Side-chain swaps in a minibinder against a bacterial VOC family protein

The target is a bacterial VOC family protein, or possibly one domain of it: MARTSEKRSTSTRNSDKRPPVAVGHVRLPVKDVGAAARWLETVGLRPIVTMAELAVLELRGGTHVVVRSGDEPPKPGAIAPFDLMVDDVDAAHRDYAAKGLSPAPIKRGRIHDSFELPGPDGWTFTVNSSHASGKPI

The starting design is a 73-residue minibinder: SARRLLASFFAYLEGYRPYFNEESARVARRIRYLLENGTPAEQEAFEDRAENLAINLHYAKERAEAAEERGEQ

In silico complex, binder last:
């Protein structure tokens, strides 16, 4: 029966044209791991490990942000070691503003719309639209 | 410090659910041993692996929970 076969094998590996290599982990050193993990969850990451000294949060696609307590906090205004990408920059901006995260005004670019977002310990994140056409990531 | 990470990992394993697999039990015993008997260098060496261990244990738990849901419902 075609319906049962399709339900059990909906993934089609031959249609996956994505490169075979991805970023696995990115790191964010912070002073307060719990506070940073809560911030990342508020932004939309999924927590998978939460300890006093280590948190791991999942990004879309199954890669991770690893949050560790660090010996050297960032300098004020330091640019975070990775940026974030969302499907809808306007919706994300409204959501983050409503949550009190103080996003900066959106800058409209030819490739990305983007805004800066203050993060834990003075890290500054950039939140970008998806690349061309606005297709979901 | 390495010692603080080991202590937090031990607390995490003790609070997680003591029954989810033998690997988590081995990791908890190793951590307790290192906290009680390990040199700073030995603790630091374990710290270098702790992230991957914690991640792997989490997904092993998720796989076990998913299999239980499928098999026991």
């Amino acid at each position: 029966m075609a319906r049962t076969s399709e339900k059990r094998s909906t993934s089609t590996r031959n249609s996956d044209k994505r490169p075979p290599v991805a970023v696995g982990h990115v790191r964010l050193p912070v002073k307060d791991v719990g506070a940073a993990a809560r911030w990342l969850e508020t932004v939309g990451l999924r927590p998978i490990v939460t300890m006093a000294e280590l948190a791991v949060l999942e990004l879309r696609g199954g890669t991770h942000v690893v949050v560790r307590s660090g010996d050297e906090p960032p300098k004020p205004g330091a640019i975070a070691p990775f940026d974030l990408m969302v499907d809808d920059v306007d919706a994300a901006h409204r959501d983050y503003a409503a949550k009190g995260l103080s996003p900066a005004p959106i800058k409209r670019g030819r490739i990305h719309d983007s805004f800066e977002l203050p993060g834990p310990d003075g890290w500054t994140f950039t939140v970008n639209s998806s690349h061309a056409s606005g297709k979901p990531i | 410090s390495a010692r603080r990470l080991l202590a937090s990992f031990f607390a995490y394993l003790e609070g997680y659910r003591p029954y989810f697999n033998e690997e988590s039990a081995r990791v908890a015993r190793r951590i307790r041993y290192l906290l009680e008997n390990g040199t700073p260098a030995e603790q630091e060496a374990f710290e270098d692996r702790a992230e991957n261990l914690a991640i792997n244990l989490h997904y092993a738990k998720e796989r076990a929970e998913a299999a239980e849901e499928r098999g026991e419902q």

The site on the target combines hydrophobic strand residues (Ile48, Val49, Leu54, Val56, Val66) with a loop made of Met51, Ala52 and Glu53. Its strands also offer polar and charged groups: His25, Arg27, Arg46, Glu58, His64 and Arg68. The binder's first helix lies mainly against the loop, and its third lies across the strands.

Nothing here is measured: both the structures and the effects on binding come from computer prediction. Each mutant makes one swap in the current lead, the best design up to that point, and is compared with it.

Is there any binding penalty from Ser8Gln? None; it brings a predicted bonus. In the binder's first helix, serine rests against target Ala52 and Glu53. Glutamine gives up Ala52 but hydrogen-bonds to the Glu53 backbone, so its longer polar reach may explain the gain. Among other shifts, binder Tyr12 gains a hydrogen bond to the backbone of target Ile48. This mutant becomes the current lead.

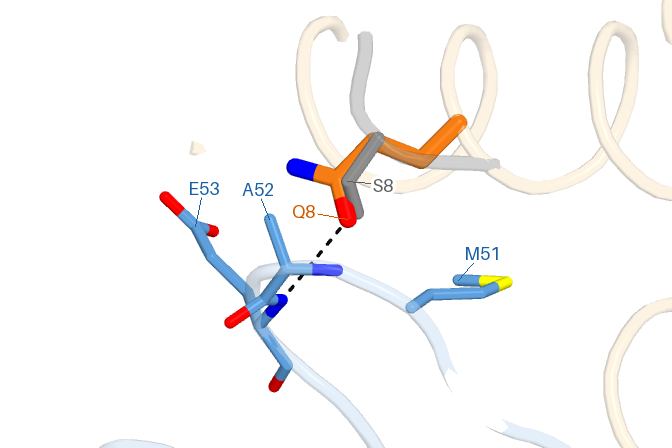
Ser8Gln beside target Met51, Ala52 and Glu53, with the old side chain gray, the new one orange and target residues blue. The close-ups each come from a single predicted structure, whose polar contacts are dashed; the description keeps to bonds found in a majority of the models.

Is His58Tyr a good idea or a bad one? Neither, really; predicted binding holds steady. Histidine, in the third helix, touches target Ile48 and hydrogen-bonds to its backbone. Tyrosine keeps the contact without the bond, which suggests that the bond is dispensable. The current lead stays.

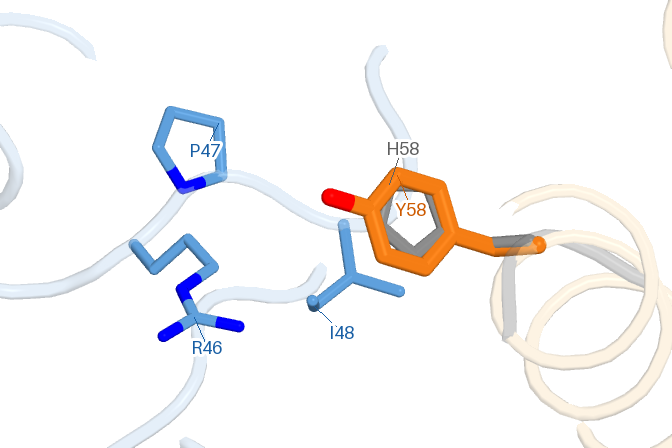
His58Tyr near target Arg46, Pro47 and Ile48.

Is the Tyr12Met mutant a stronger or weaker binder than the current lead? Weaker, by prediction. Methionine preserves this first-helix position's contacts with target Val49 and Met51 but loses the hydrogen bond to the Ile48 backbone. The salt bridge from binder Glu62 to target Arg46 also disappears, so the cost may arise partly away from the swap.

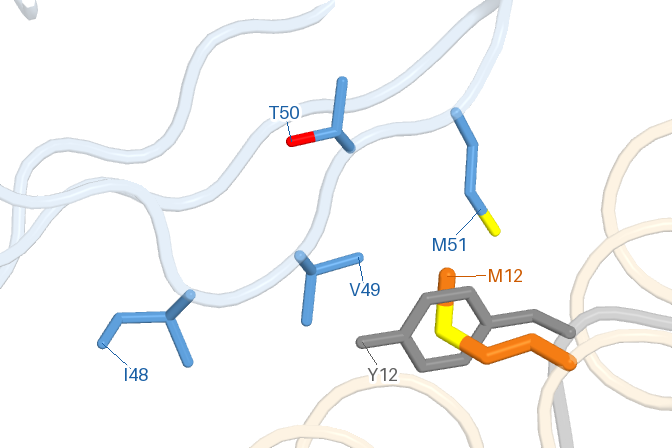
Tyr12Met beside target Ile48, Val49, Thr50 and Met51.

What is the verdict on His58Gln: a help, a hindrance or neither? A help to modelled binding. Glutamine still lies against target Ile48, although both it and binder Tyr12 now lack the earlier hydrogen bonds to that residue's backbone. The contacts do not explain the improvement. Gln58 joins Gln8 in the current lead.

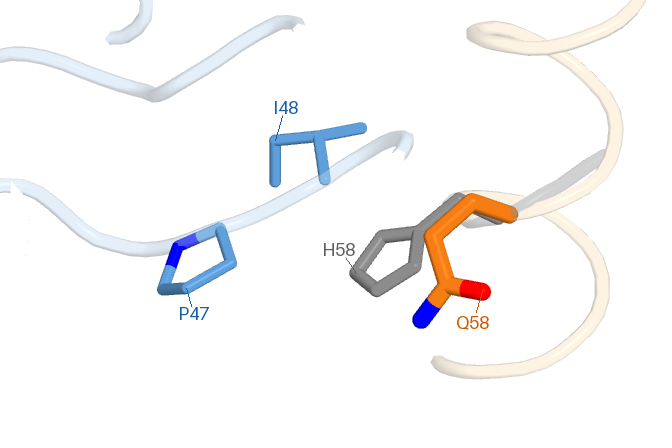
His58Gln next to target Pro47 and Ile48.

Could Gln8Phe give the binder a tighter hold on the target? No, the predicted hold is looser. Phenylalanine leans on target Ala52 and Glu53, but its ring cannot supply glutamine's hydrogen bond to the Glu53 backbone. Nonpolar contact seems a poor substitute at this loop.

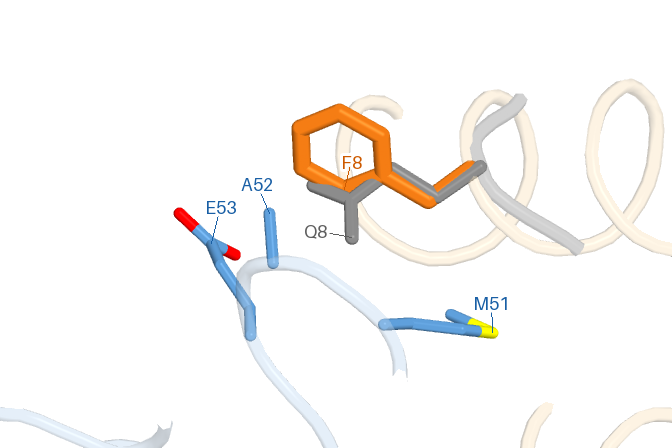
Gln8Phe at the target loop of Met51, Ala52 and Glu53.

Does Gln8Val carry a binding penalty? Yes, a large one is predicted. Valine touches target Met51 and abandons Glu53, losing both the packing and the backbone hydrogen bond. Short, branched and nonpolar, it probably cannot reach what glutamine does, and it is also less at home in a helix.

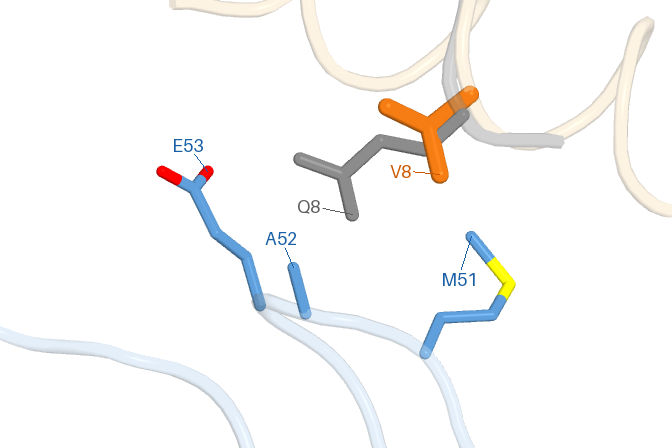
Gln8Val with target Met51, Ala52 and Glu53.

Tyr12Leu: good idea or bad? Neither, as computed binding stays about level. Leucine keeps tyrosine's contact with target Met51 but not with Val49. Binder Gln8 now touches that methionine too, while binder Asp48 and Glu51 lose salt bridges to target Arg68. An aromatic ring appears optional here, though the local contacts do not show why leucine fares better than methionine did in an earlier lead. Tyr12 is retained.

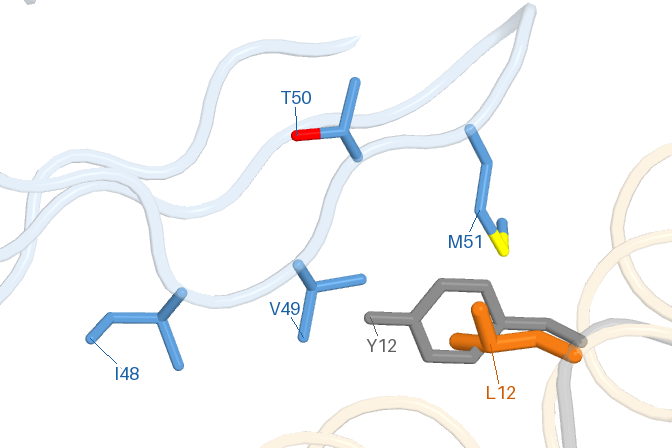
Tyr12Leu alongside target residues Ile48 to Met51.

Does Glu62Leu make a stronger or weaker binder than the current lead? A weaker one, in the model. Glutamate, in the third helix, forms a salt bridge with target Arg46, whereas leucine finds no lasting partner on the target. Losing that pairing of opposite charges is the likely cost.

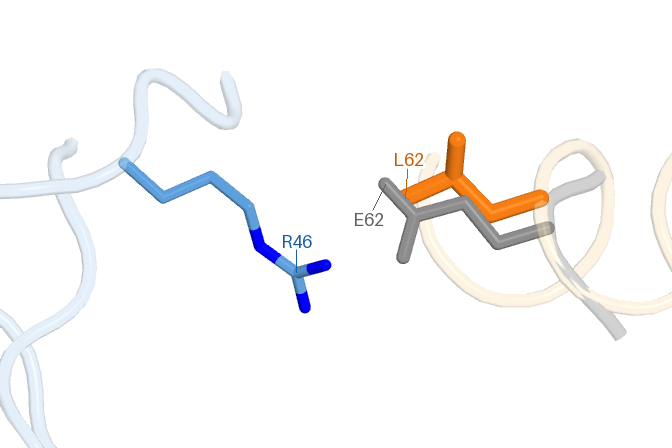
Glu62Leu and target Arg46.

Is Gln58Leu a help, a hindrance or neither? A major hindrance to predicted binding. Both side chains sit against target Ile48, and the mutant even adds contacts, from binder Gln8 to target Met51 and from binder Tyr12 to the target's Ile48 backbone. These do not account for the drop. The position may prefer some polarity, which histidine, tyrosine and glutamine all have and leucine lacks.

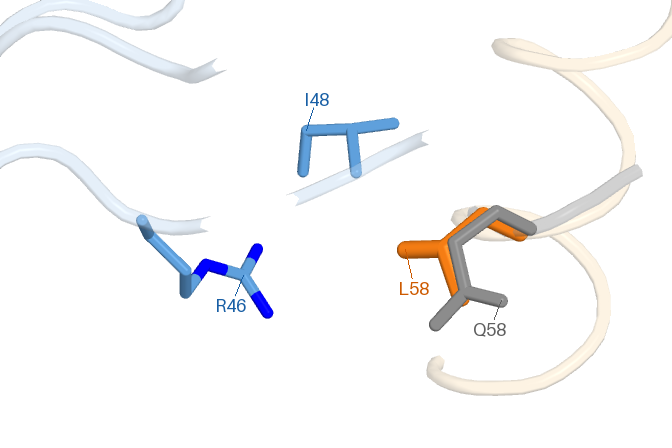
Gln58Leu near target Arg46 and Ile48.

Might Tyr59Met tighten the hold? No, a far looser hold is expected. This third-helix tyrosine nestles against target Ile48, Glu58 and His64 and hydrogen-bonds to the last two. With methionine, the binder cannot be placed reliably on the target, so the new contacts are unknown. The spot probably suits tyrosine's combination of a flat ring and a hydroxyl group, both of which methionine lacks.

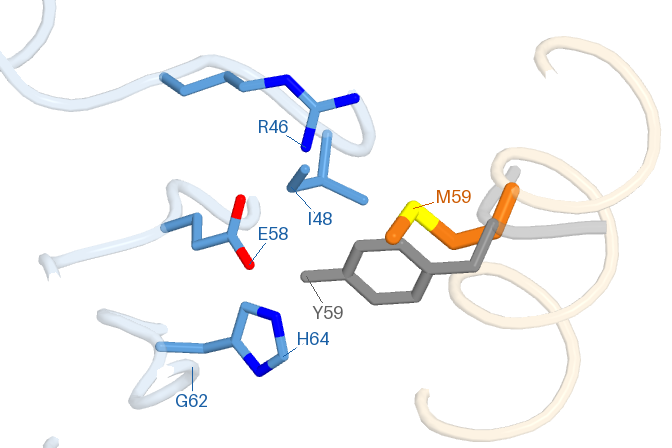
Tyr59Met among target Arg46, Ile48, Glu58, Gly62 and His64.

Any penalty from Glu47Gln? None is predicted, and no bonus either. The salt bridge from this third-helix position to target Arg68 becomes a hydrogen bond, suggesting that a negative charge is not needed here. The current lead is unchanged.

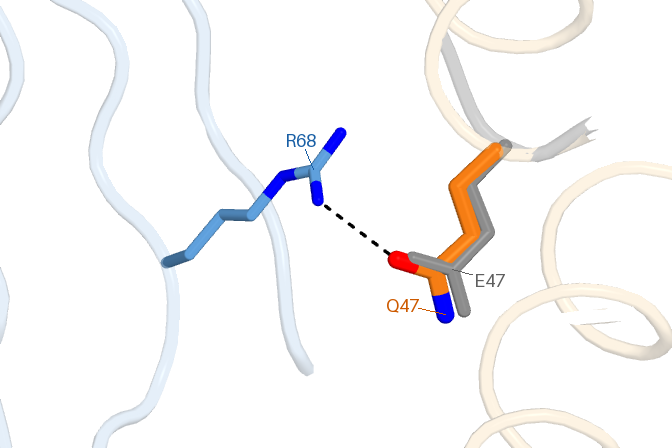
Glu47Gln beside target Arg68.

Is Glu62Tyr a good or a bad idea for binding? A bad idea; predicted binding drops. Tyrosine lies against target Arg46 and Ile48 and hydrogen-bonds to the Pro47 backbone, but it forfeits the salt bridge to Arg46. Binder Glu51 also loses its bridge to target Arg27. The new contacts apparently fail to repay the lost charge pairs.

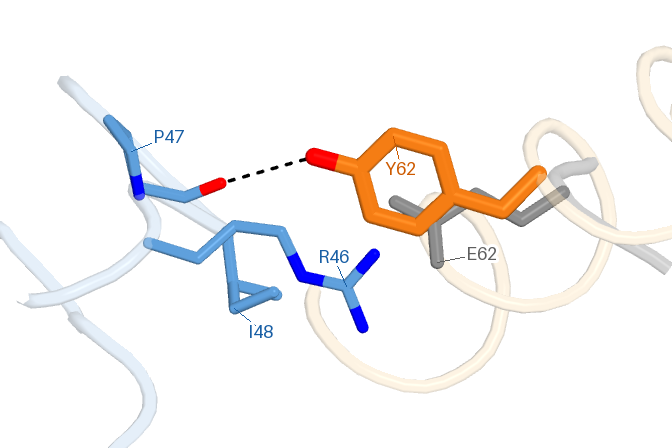
Glu62Tyr with target Arg46, Pro47 and Ile48.

Is the Glu47Leu mutant stronger or weaker than the current lead? Stronger, according to the prediction. Leucine only grazes target Arg68, where glutamate made a salt bridge. Binder Asp48 and Glu51 lose their bridges to that arginine as well, while binder Glu44 gains one, and binder Leu5 now meets target Leu54 and Arg68. The benefit may come from this rearrangement more than from the new leucine's own contact. Leu47 is carried forward with Gln8 and Gln58.

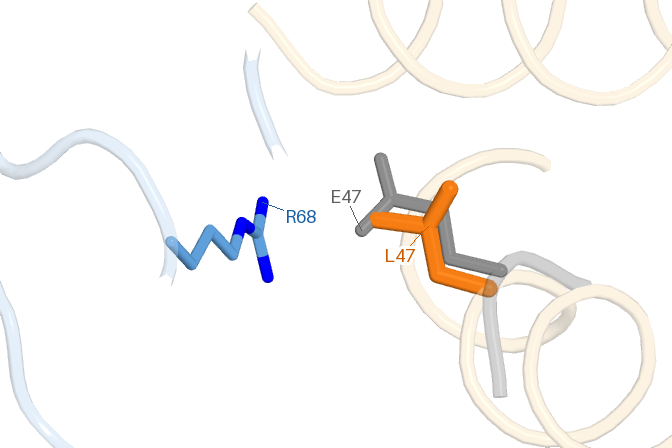
Glu47Leu next to target Arg68.

Could Leu5Trp give a tighter grip? No, the modelled grip loosens. From the first helix, tryptophan touches the same target residues as leucine: Glu53, Leu54 and Arg68. Binder Tyr12 gains a hydrogen bond to the target's Thr50 backbone. However, target Glu53 loses its packing with binder Arg4 and its backbone bond with binder Gln8, and binder Glu44 loses its bridge to target Arg68. The bulky ring may push these partners apart.

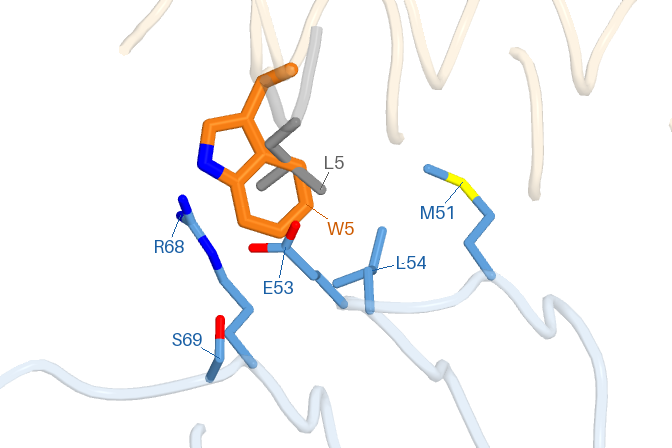
Leu5Trp among target Met51, Glu53, Leu54, Arg68 and Ser69.

Does Tyr33Glu cost any binding? No, and it earns no predicted bonus. This position is in the binder's second helix, and neither residue makes sustained contact with the target, which probably explains the lack of effect. The swap is not kept.

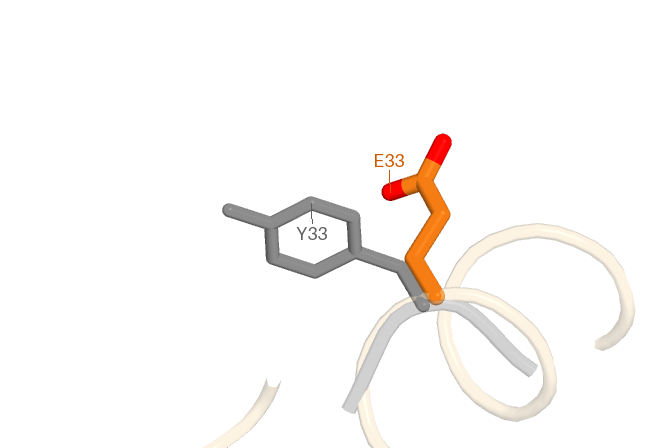
Tyr33Glu, with no target residue near enough to be drawn.

And Glu51Val, good idea or bad? Neither; expected affinity stays much the same. In the third helix, glutamate forms a salt bridge with target Arg27 and touches Val66, while valine meets target Leu54 instead. Binder Ile55 gains contact with target Ile48 and His64, and binder Tyr12 hydrogen-bonds to the target's Thr50 backbone. These gains may offset the lost bridge. The current lead keeps Glu51.

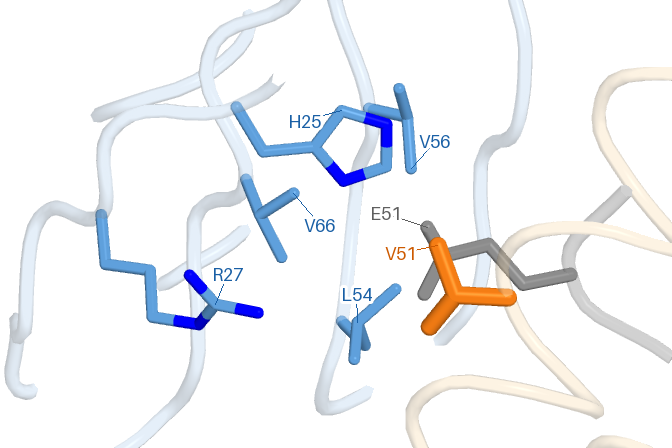
Glu51Val facing target His25, Arg27, Leu54, Val56 and Val66.

Does the Glu51His mutant bind more strongly or more weakly than the current lead? More weakly, as computed. Histidine keeps the contact with target Val66 but loses the salt bridge to Arg27. Unlike valine it brings no new contacts, which may be why the loss shows here.

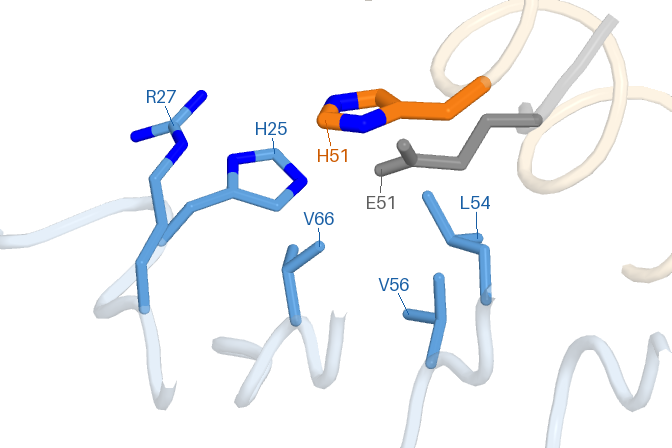
Glu51His facing target His25, Arg27, Leu54, Val56 and Val66.

The best design overall carries Ser8Gln, Glu47Leu and His58Gln. It is predicted to bind far better than the start, and its interface is modelled with confidence. Its sequence is: SARRLLAQFFAYLEGYRPYFNEESARVARRIRYLLENGTPAEQEAFLDRAENLAINLQYAKERAEAAEERGEQ

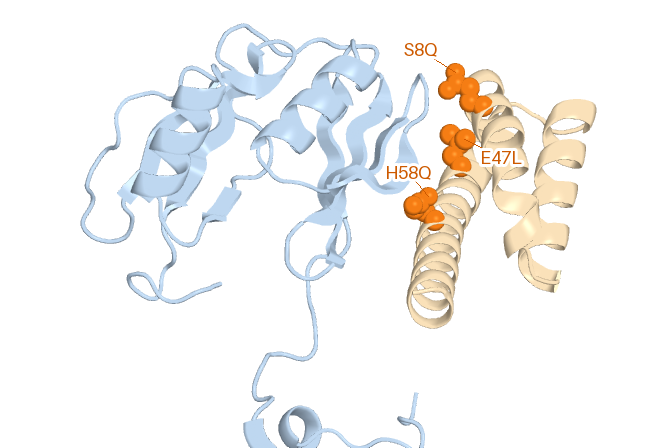
The final complex, with the target pale blue, the binder pale orange and the side chains that differ from the start as orange spheres.

So what does this target want from a binder? On the first helix, the predictions favor glutamine at position 8, long and polar enough to hydrogen-bond to target Glu53, over serine, phenylalanine and especially valine. Around it, binder Leu5, Phe9 and Tyr12 together cover target Val49, Met51 and Leu54. Leucine is preferred to bulky tryptophan at position 5, and position 12 accepts tyrosine or leucine but does less well with methionine.

On the third helix, the predictions favor tyrosine at 59 for target Glu58 and His64, glutamine at 58 against target Ile48, and glutamate at 62 opposite target Arg46. Salt bridges are not all equally useful: position 47 does better with leucine than with glutamate, and position 51 can trade glutamate for valine, though not for histidine. The swaps to avoid most are those with the largest predicted losses: valine at 8, leucine at 58 and methionine at 59.